# Mutating an antibody Fv against TolB

The starting design was an antibody Fv directed at TolB from Alteribacillus bidgolensis, possibly a single domain of that protein. All structures and outcomes here were predicted by computation, and none was measured.

Target: MAPERYEGEDGFFQIAAISAGSDIKEVCRNEAFHSLMPYGSRPQIIKTEIHSQEACFIFPSSDQPLELEEQTAFIVRYPSPVYIQDEQYNYFILWASKDEIHEFVSTLAFINT

Starting design: VH: QVQLVQSGAEVKKPGESVKVSCKASGYTFTGYYIHWVRQAPGQGLEWMGWINPKSGSTQYNEKFKGRVTITADKSTSTAYMELSSLRSEDTAVYYCARSLYYLDYWGQGTTVTVSS VL: DIQMTQSPSSLSASVGDRVTITCKASQNINRYLAWYQQKPGKAPKLLISSAYPFLSGVPSRFSGSGSGTDFTLTISSLQPEDFATYFCQQDFSNNLTFGQGTKVEIK

Residues are numbered sequentially along each chain, rather than by an antibody convention. The heavy chain lay along target residues Asp63 to Glu69, with its Tyr33, Trp50 and Tyr101 against target Met37 and Pro38. Light-chain CDR-L1 and CDR-L2 surrounded target Glu31 and reached Trp95, while CDR-L3 held the target loop from His34 to Leu36.

## Candidate 1

Mutating light-chain asparagine 30 to arginine and phenylalanine 92 to tyrosine made predicted binding much weaker. Arg30, replacing a marginal contact, formed a salt bridge with target Glu26. Tyr92 stayed against target Asn30 and added a hydrogen bond to it. These apparent gains did not explain the loss, and the starting design remained the current lead.

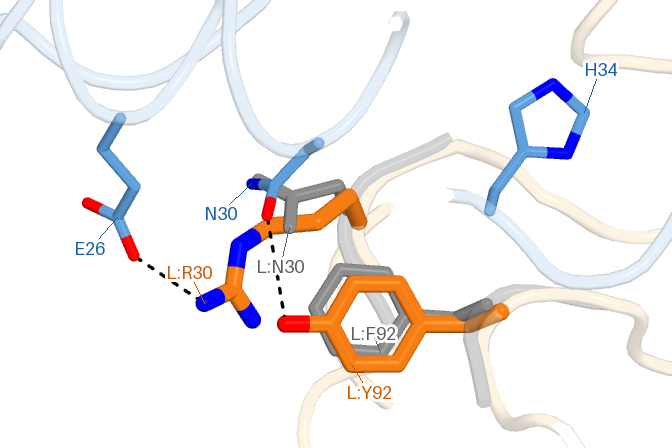
Light-chain asparagine 30 to arginine and phenylalanine 92 to tyrosine near target Glu26, Asn30 and His34, with old side chains gray, new ones orange and target residues blue. The close-ups each come from a single predicted structure, whose polar contacts are dashed; only those that persist from model to model count as bonds in the text.

## Candidate 2

With heavy-chain tyrosine 32 to serine and light-chain arginine 31 to lysine, the design ranked lower. The short serine lost the hydrogen bond to target Glu67. Lysine kept the positive charge but lay against target Tyr89, abandoning Ile18 and the Glu31 salt bridge. Either loss could have been responsible.

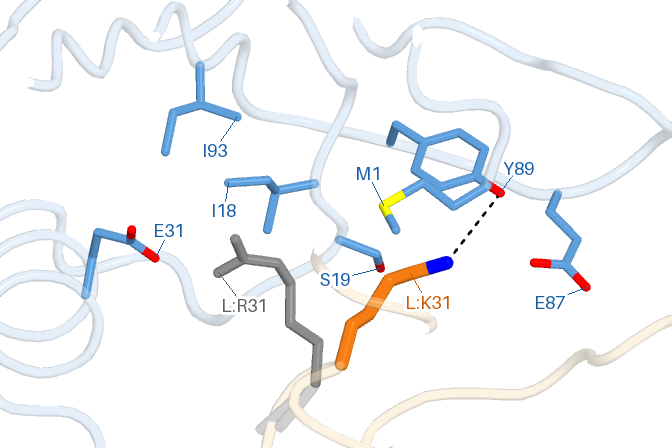
Light-chain arginine 31 to lysine, with target Ile18, Glu31 and Tyr89.

## Candidate 3

Light-chain tyrosine 52 to arginine, together with leucine 55 to asparagine, raised computed binding. In CDR-L2, the tyrosine had hydrogen-bonded to target Glu31 and His34. Arginine bonded to Gln14 and Gln71 instead and lay against Phe12 and Trp95, as suits a flat, charged group beside aromatic rings. Position 55 made no stable contact with either side chain, but its contribution could not be separated. This became the current lead.

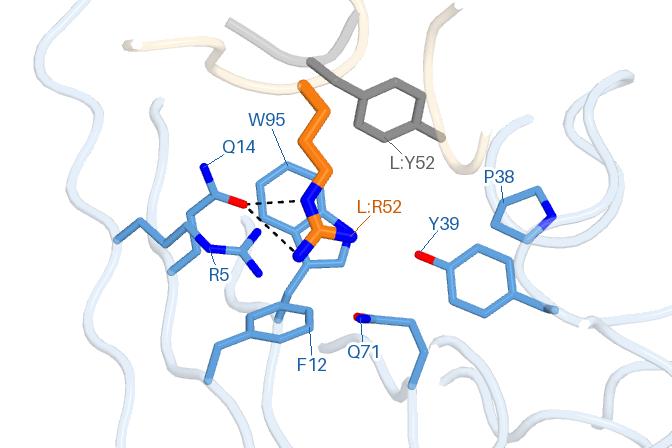
Light-chain tyrosine 52 to arginine, with target Phe12, Gln14, Gln71 and Trp95.

## Candidate 4

This candidate combined heavy-chain asparagine 52 to aspartate with light-chain asparagine 30 to tyrosine and arginine 52 to tyrosine, and it ranked far lower. The Fv could not be placed reliably, so its contacts were unreadable. Heavy-chain Asn52 had hydrogen-bonded to the backbone of target Asp63, and a carboxylate may have been unwelcome beside that acidic residue.

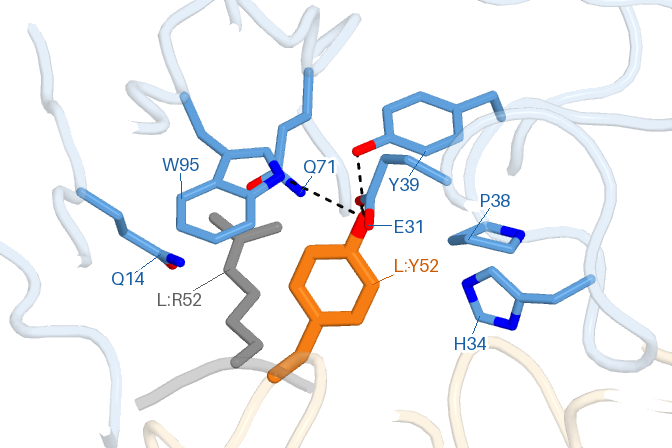
Light-chain arginine 52 to tyrosine, with target Gln14, Glu31, His34 and Trp95.

## Candidate 5

Heavy-chain threonine 30 to arginine, with light-chain arginine 52 to tyrosine and aspartate 91 to serine, outperformed the current lead in silico. Arg30 kept the backbone hydrogen bond to target Leu66 and added packing against it. Tyr52 rested on target Gln14 and Trp95, without the arginine's hydrogen bonds. Ser91 gave up target His34 but held Ser35 and Leu36.

No single mutation could take the credit, and all three were carried forward. The result also suggested that light-chain Tyr52 alone had not caused the preceding candidate's drop.

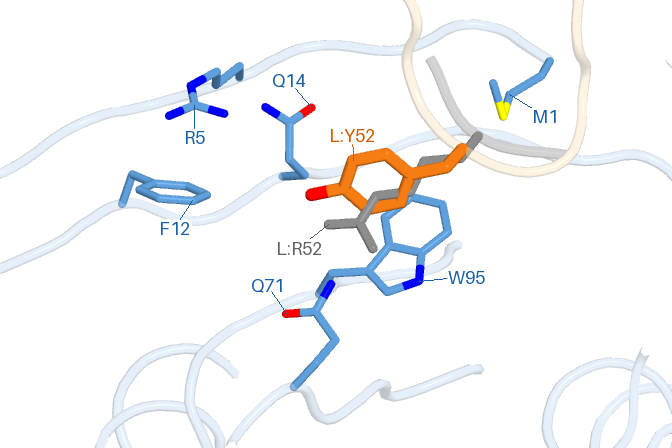
Light-chain arginine 52 to tyrosine, with target Phe12, Gln14, Gln71 and Trp95.

## Candidate 6

Computed binding fell sharply with heavy-chain glycine 31 to methionine and light-chain serine 91 to threonine. No dependable binding geometry emerged. Both original residues had made backbone hydrogen bonds, Gly31 to target Glu67 and Ser91 to target Ser35. Added bulk or branching may have disturbed these close approaches.

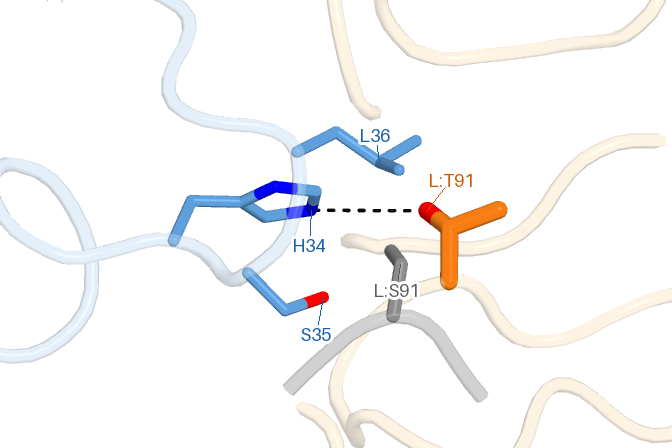
Light-chain serine 91 to threonine, with target His34, Ser35 and Leu36.

## Candidate 7

On its own, light-chain asparagine 95 to glycine strengthened predicted binding. The asparagine had made no lasting target contact, whereas the glycine backbone hydrogen-bonded to target Ser35, and light-chain Ser91 lost one of its bonds to that residue. Heavy-chain Tyr33 and Tyr101 gained packing against target Leu68 and Gln71, respectively. Glycine's conformational freedom probably let CDR-L3 settle more comfortably. This became the current lead.

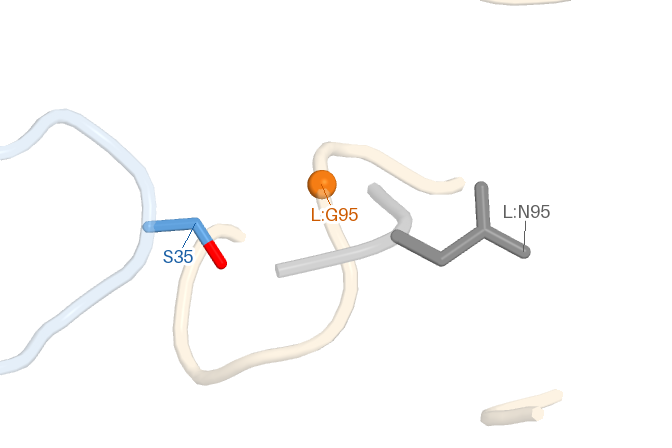
Light-chain asparagine 95 to glycine, beside target Ser35.

## Candidate 8

Heavy-chain histidine 35 to aspartate, with light-chain asparagine 94 to histidine and glycine 95 to threonine, was expected to reduce affinity greatly. The modelled complex was too uncertain to interpret. Threonine may have undone the glycine's benefit, while the aspartate would have put a charge near hydrophobic target Leu36, which His35 had only grazed.

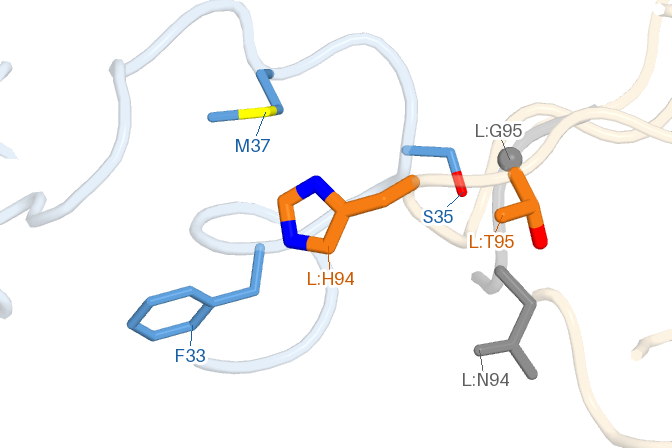
Light-chain asparagine 94 to histidine and glycine 95 to threonine, overlaid on the earlier pose, with target Phe33, Ser35 and Met37.

## Candidate 9

Heavy-chain tyrosine 101 to phenylalanine left computed binding essentially unchanged. This CDR-H3 tyrosine had hydrogen-bonded to target Tyr39, Gln71 and Trp95. Phenylalanine lost those bonds but nestled against the same residues, along with Pro38 and Leu68. The ring therefore seemed to matter more than the hydroxyl. The current lead kept its tyrosine.

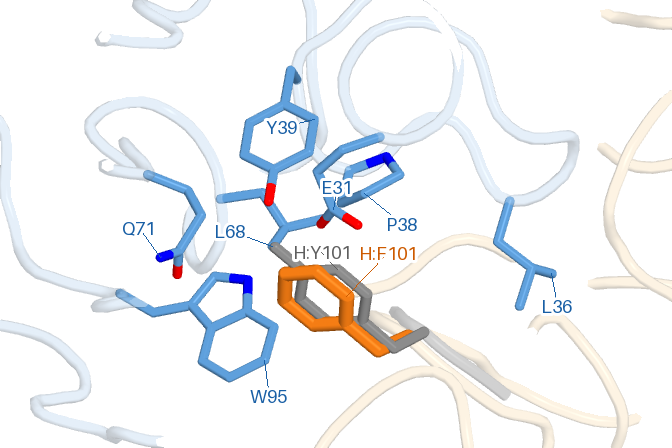
Heavy-chain tyrosine 101 to phenylalanine, with target Pro38, Tyr39, Leu68, Gln71 and Trp95.

## Candidate 10

Pairing heavy-chain tyrosine 101 to alanine with light-chain tyrosine 52 to arginine gave far weaker predicted binding. Alanine vacated the ring's pocket and merely brushed target Leu36, and heavy-chain Gly31 and Leu100 lost their hold on target Glu67. Arg52 again bonded to target Gln14 and Gln71, but sat near the like charge of target Arg5. Since this arginine had featured in an earlier improvement, the missing ring was the likelier cause.

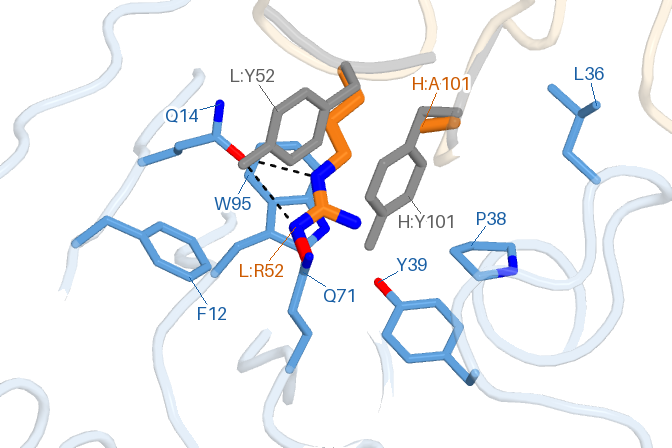
Heavy-chain tyrosine 101 to alanine and light-chain tyrosine 52 to arginine, with target Gln14, Pro38, Tyr39, Gln71 and Trp95.

## Candidate 11

The single mutation of light-chain tyrosine 32 to aspartate ranked far lower, leaving the Fv's position uncertain. The tyrosine had lain against target Asn30 and His34 and hydrogen-bonded to the backbone and side chain of Glu31. Aspartate presumably removed that packing while bringing a negative charge toward the glutamate.

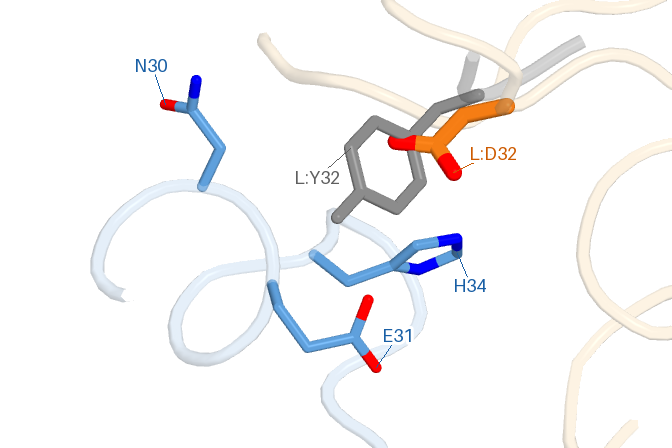
Light-chain tyrosine 32 to aspartate, with target Asn30, Glu31 and His34.

## Candidate 12

Heavy-chain histidine 35 to leucine and tyrosine 101 to methionine, plus light-chain serine 93 to tyrosine, underperformed in silico. Leu35 made no persistent contact, and Tyr93 preserved the backbone bond to target Ser35. Of the ring's former partners, Met101 retained only target Pro38, suggesting that a flexible chain filled the pocket poorly. Heavy-chain Tyr33 and Trp50 also lost their packing against target Met37.

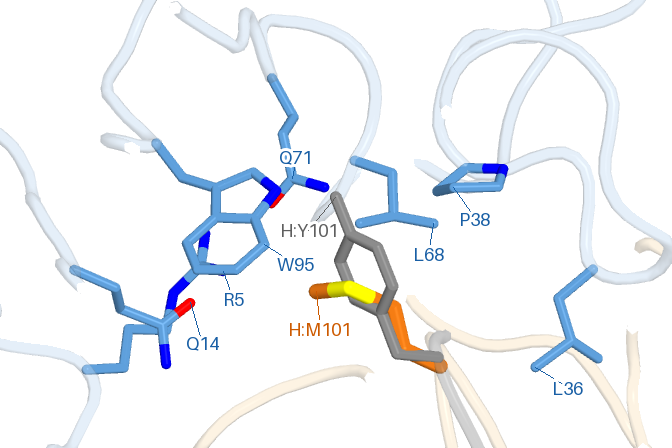
Heavy-chain tyrosine 101 to methionine, with target Pro38, Leu68, Gln71 and Trp95.

## Candidate 13

Computed binding went down with heavy-chain lysine 54 to arginine and tyrosine 102 to leucine. Arg54 kept the hydrogen bonds to the backbone of target Ser62 and Gln64 but lost the Glu69 salt bridge, despite carrying the same charge. Position 102 remained peripheral, although neighbouring Tyr101 lost contacts with target His34 and Tyr39. Either mutation might have contributed.

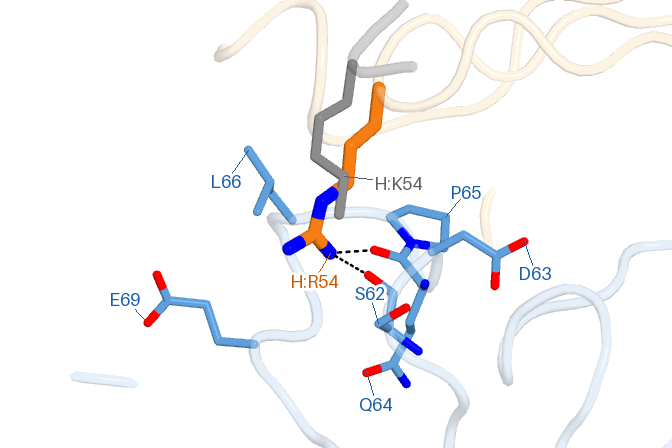
Heavy-chain lysine 54 to arginine, with target Ser62, Gln64, Leu66 and Glu69.

## Candidate 14

Mutating heavy-chain tyrosine 33 to valine and tyrosine 101 to leucine, along with light-chain tyrosine 32 to histidine, greatly weakened predicted binding. No trustworthy complex resulted. Heavy-chain Tyr33 had bonded to the backbone of target Met37 and touched Pro65 and Leu68. Shrinking it together with the other two tyrosines probably removed too much of the interface.

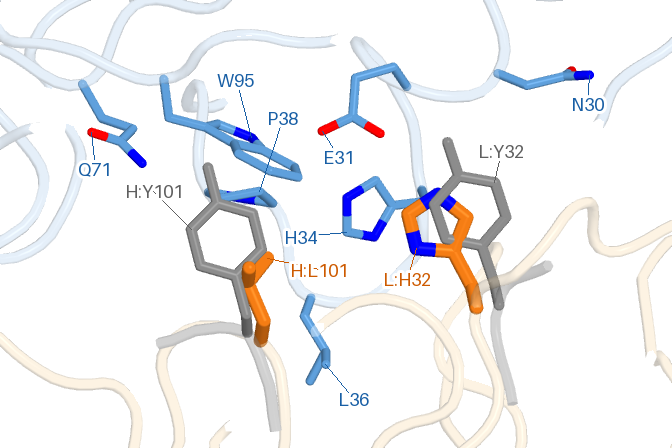
Heavy-chain tyrosine 101 to leucine and light-chain tyrosine 32 to histidine, overlaid on the earlier pose, with target Glu31, His34, Pro38 and Trp95.

## Candidate 15

Heavy-chain serine 99 to arginine and leucine 100 to isoleucine, with light-chain glycine 95 to glutamine, ranked far lower. The orientation of the Fv was unresolved. Arginine may have crowded target Leu36, isoleucine may have altered the fit against target Glu67 and Leu68, and glutamine may have constrained CDR-L3.

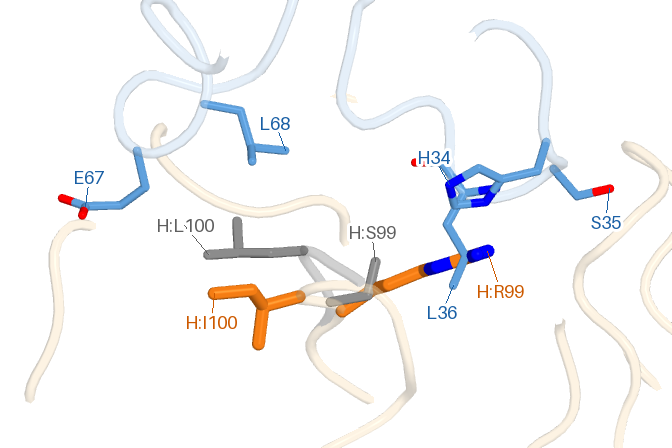
Heavy-chain serine 99 to arginine and leucine 100 to isoleucine, overlaid on the earlier pose, with target Leu36, Glu67 and Leu68.

## Candidate 16

Heavy-chain asparagine 52 to tryptophan and lysine 54 to tyrosine, with light-chain phenylalanine 92 to tyrosine, markedly underperformed in silico. Trp52 spread over target Asp63 to Pro65 but lost the asparagine's hydrogen bond, and Tyr54 kept none of the lysine's contacts. Heavy-chain Arg30 and Gly31 also lost their backbone bonds to target Leu66 and Glu67. Tyr92 again bonded to target Asn30. Large rings in CDR-H2 seemed a poor substitute for its polar contacts.

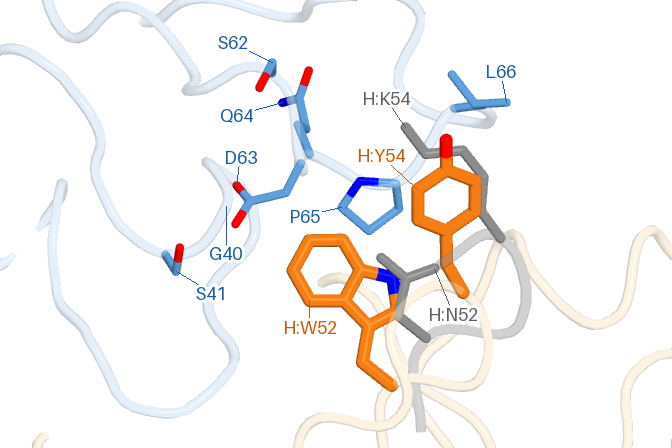
Heavy-chain asparagine 52 to tryptophan and lysine 54 to tyrosine, with target Ser62 to Leu66.

## The final design

Candidate 7 was the best overall, ranking far higher than the start, with a confidently predicted interface. It carried heavy-chain threonine 30 to arginine and light-chain leucine 55 to asparagine, aspartate 91 to serine and asparagine 95 to glycine.

Final design: VH: QVQLVQSGAEVKKPGESVKVSCKASGYTFRGYYIHWVRQAPGQGLEWMGWINPKSGSTQYNEKFKGRVTITADKSTSTAYMELSSLRSEDTAVYYCARSLYYLDYWGQGTTVTVSS VL: DIQMTQSPSSLSASVGDRVTITCKASQNINRYLAWYQQKPGKAPKLLISSAYPFNSGVPSRFSGSGSGTDFTLTISSLQPEDFATYFCQQSFSNGLTFGQGTKVEIK

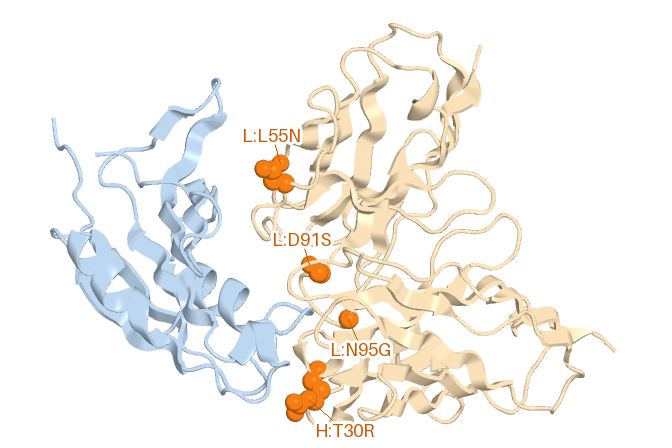
The final complex, with the target pale blue, the binder pale orange and side chains that differ from the start as orange spheres.

## What this target wants

The predictions favor an aromatic ring, tyrosine or phenylalanine, at heavy-chain 101, against target Pro38, Tyr39 and Gln71. They favor tyrosine at light-chain 32 beside target Glu31, and glycine at light-chain 95 beside target Ser35. Light-chain 52 accommodated either tyrosine or arginine against target Trp95.

Evidence from combined mutations is less specific, but it supports keeping heavy-chain Tyr33 on target Met37, and heavy-chain Arg30, Gly31, Asn52 and Lys54 along the backbone from target Ser62 to Glu67. It also favors the salt bridges from heavy-chain Lys54 to target Glu69 and from light-chain Arg31 to target Glu31.

The predictions argue against stripping out interface rings, placing carboxylates beside the target's acidic residues, or adding bulk where backbones meet. Exchanging lysine and arginine did not preserve either salt bridge, and extra polar contacts alone did not ensure stronger predicted binding.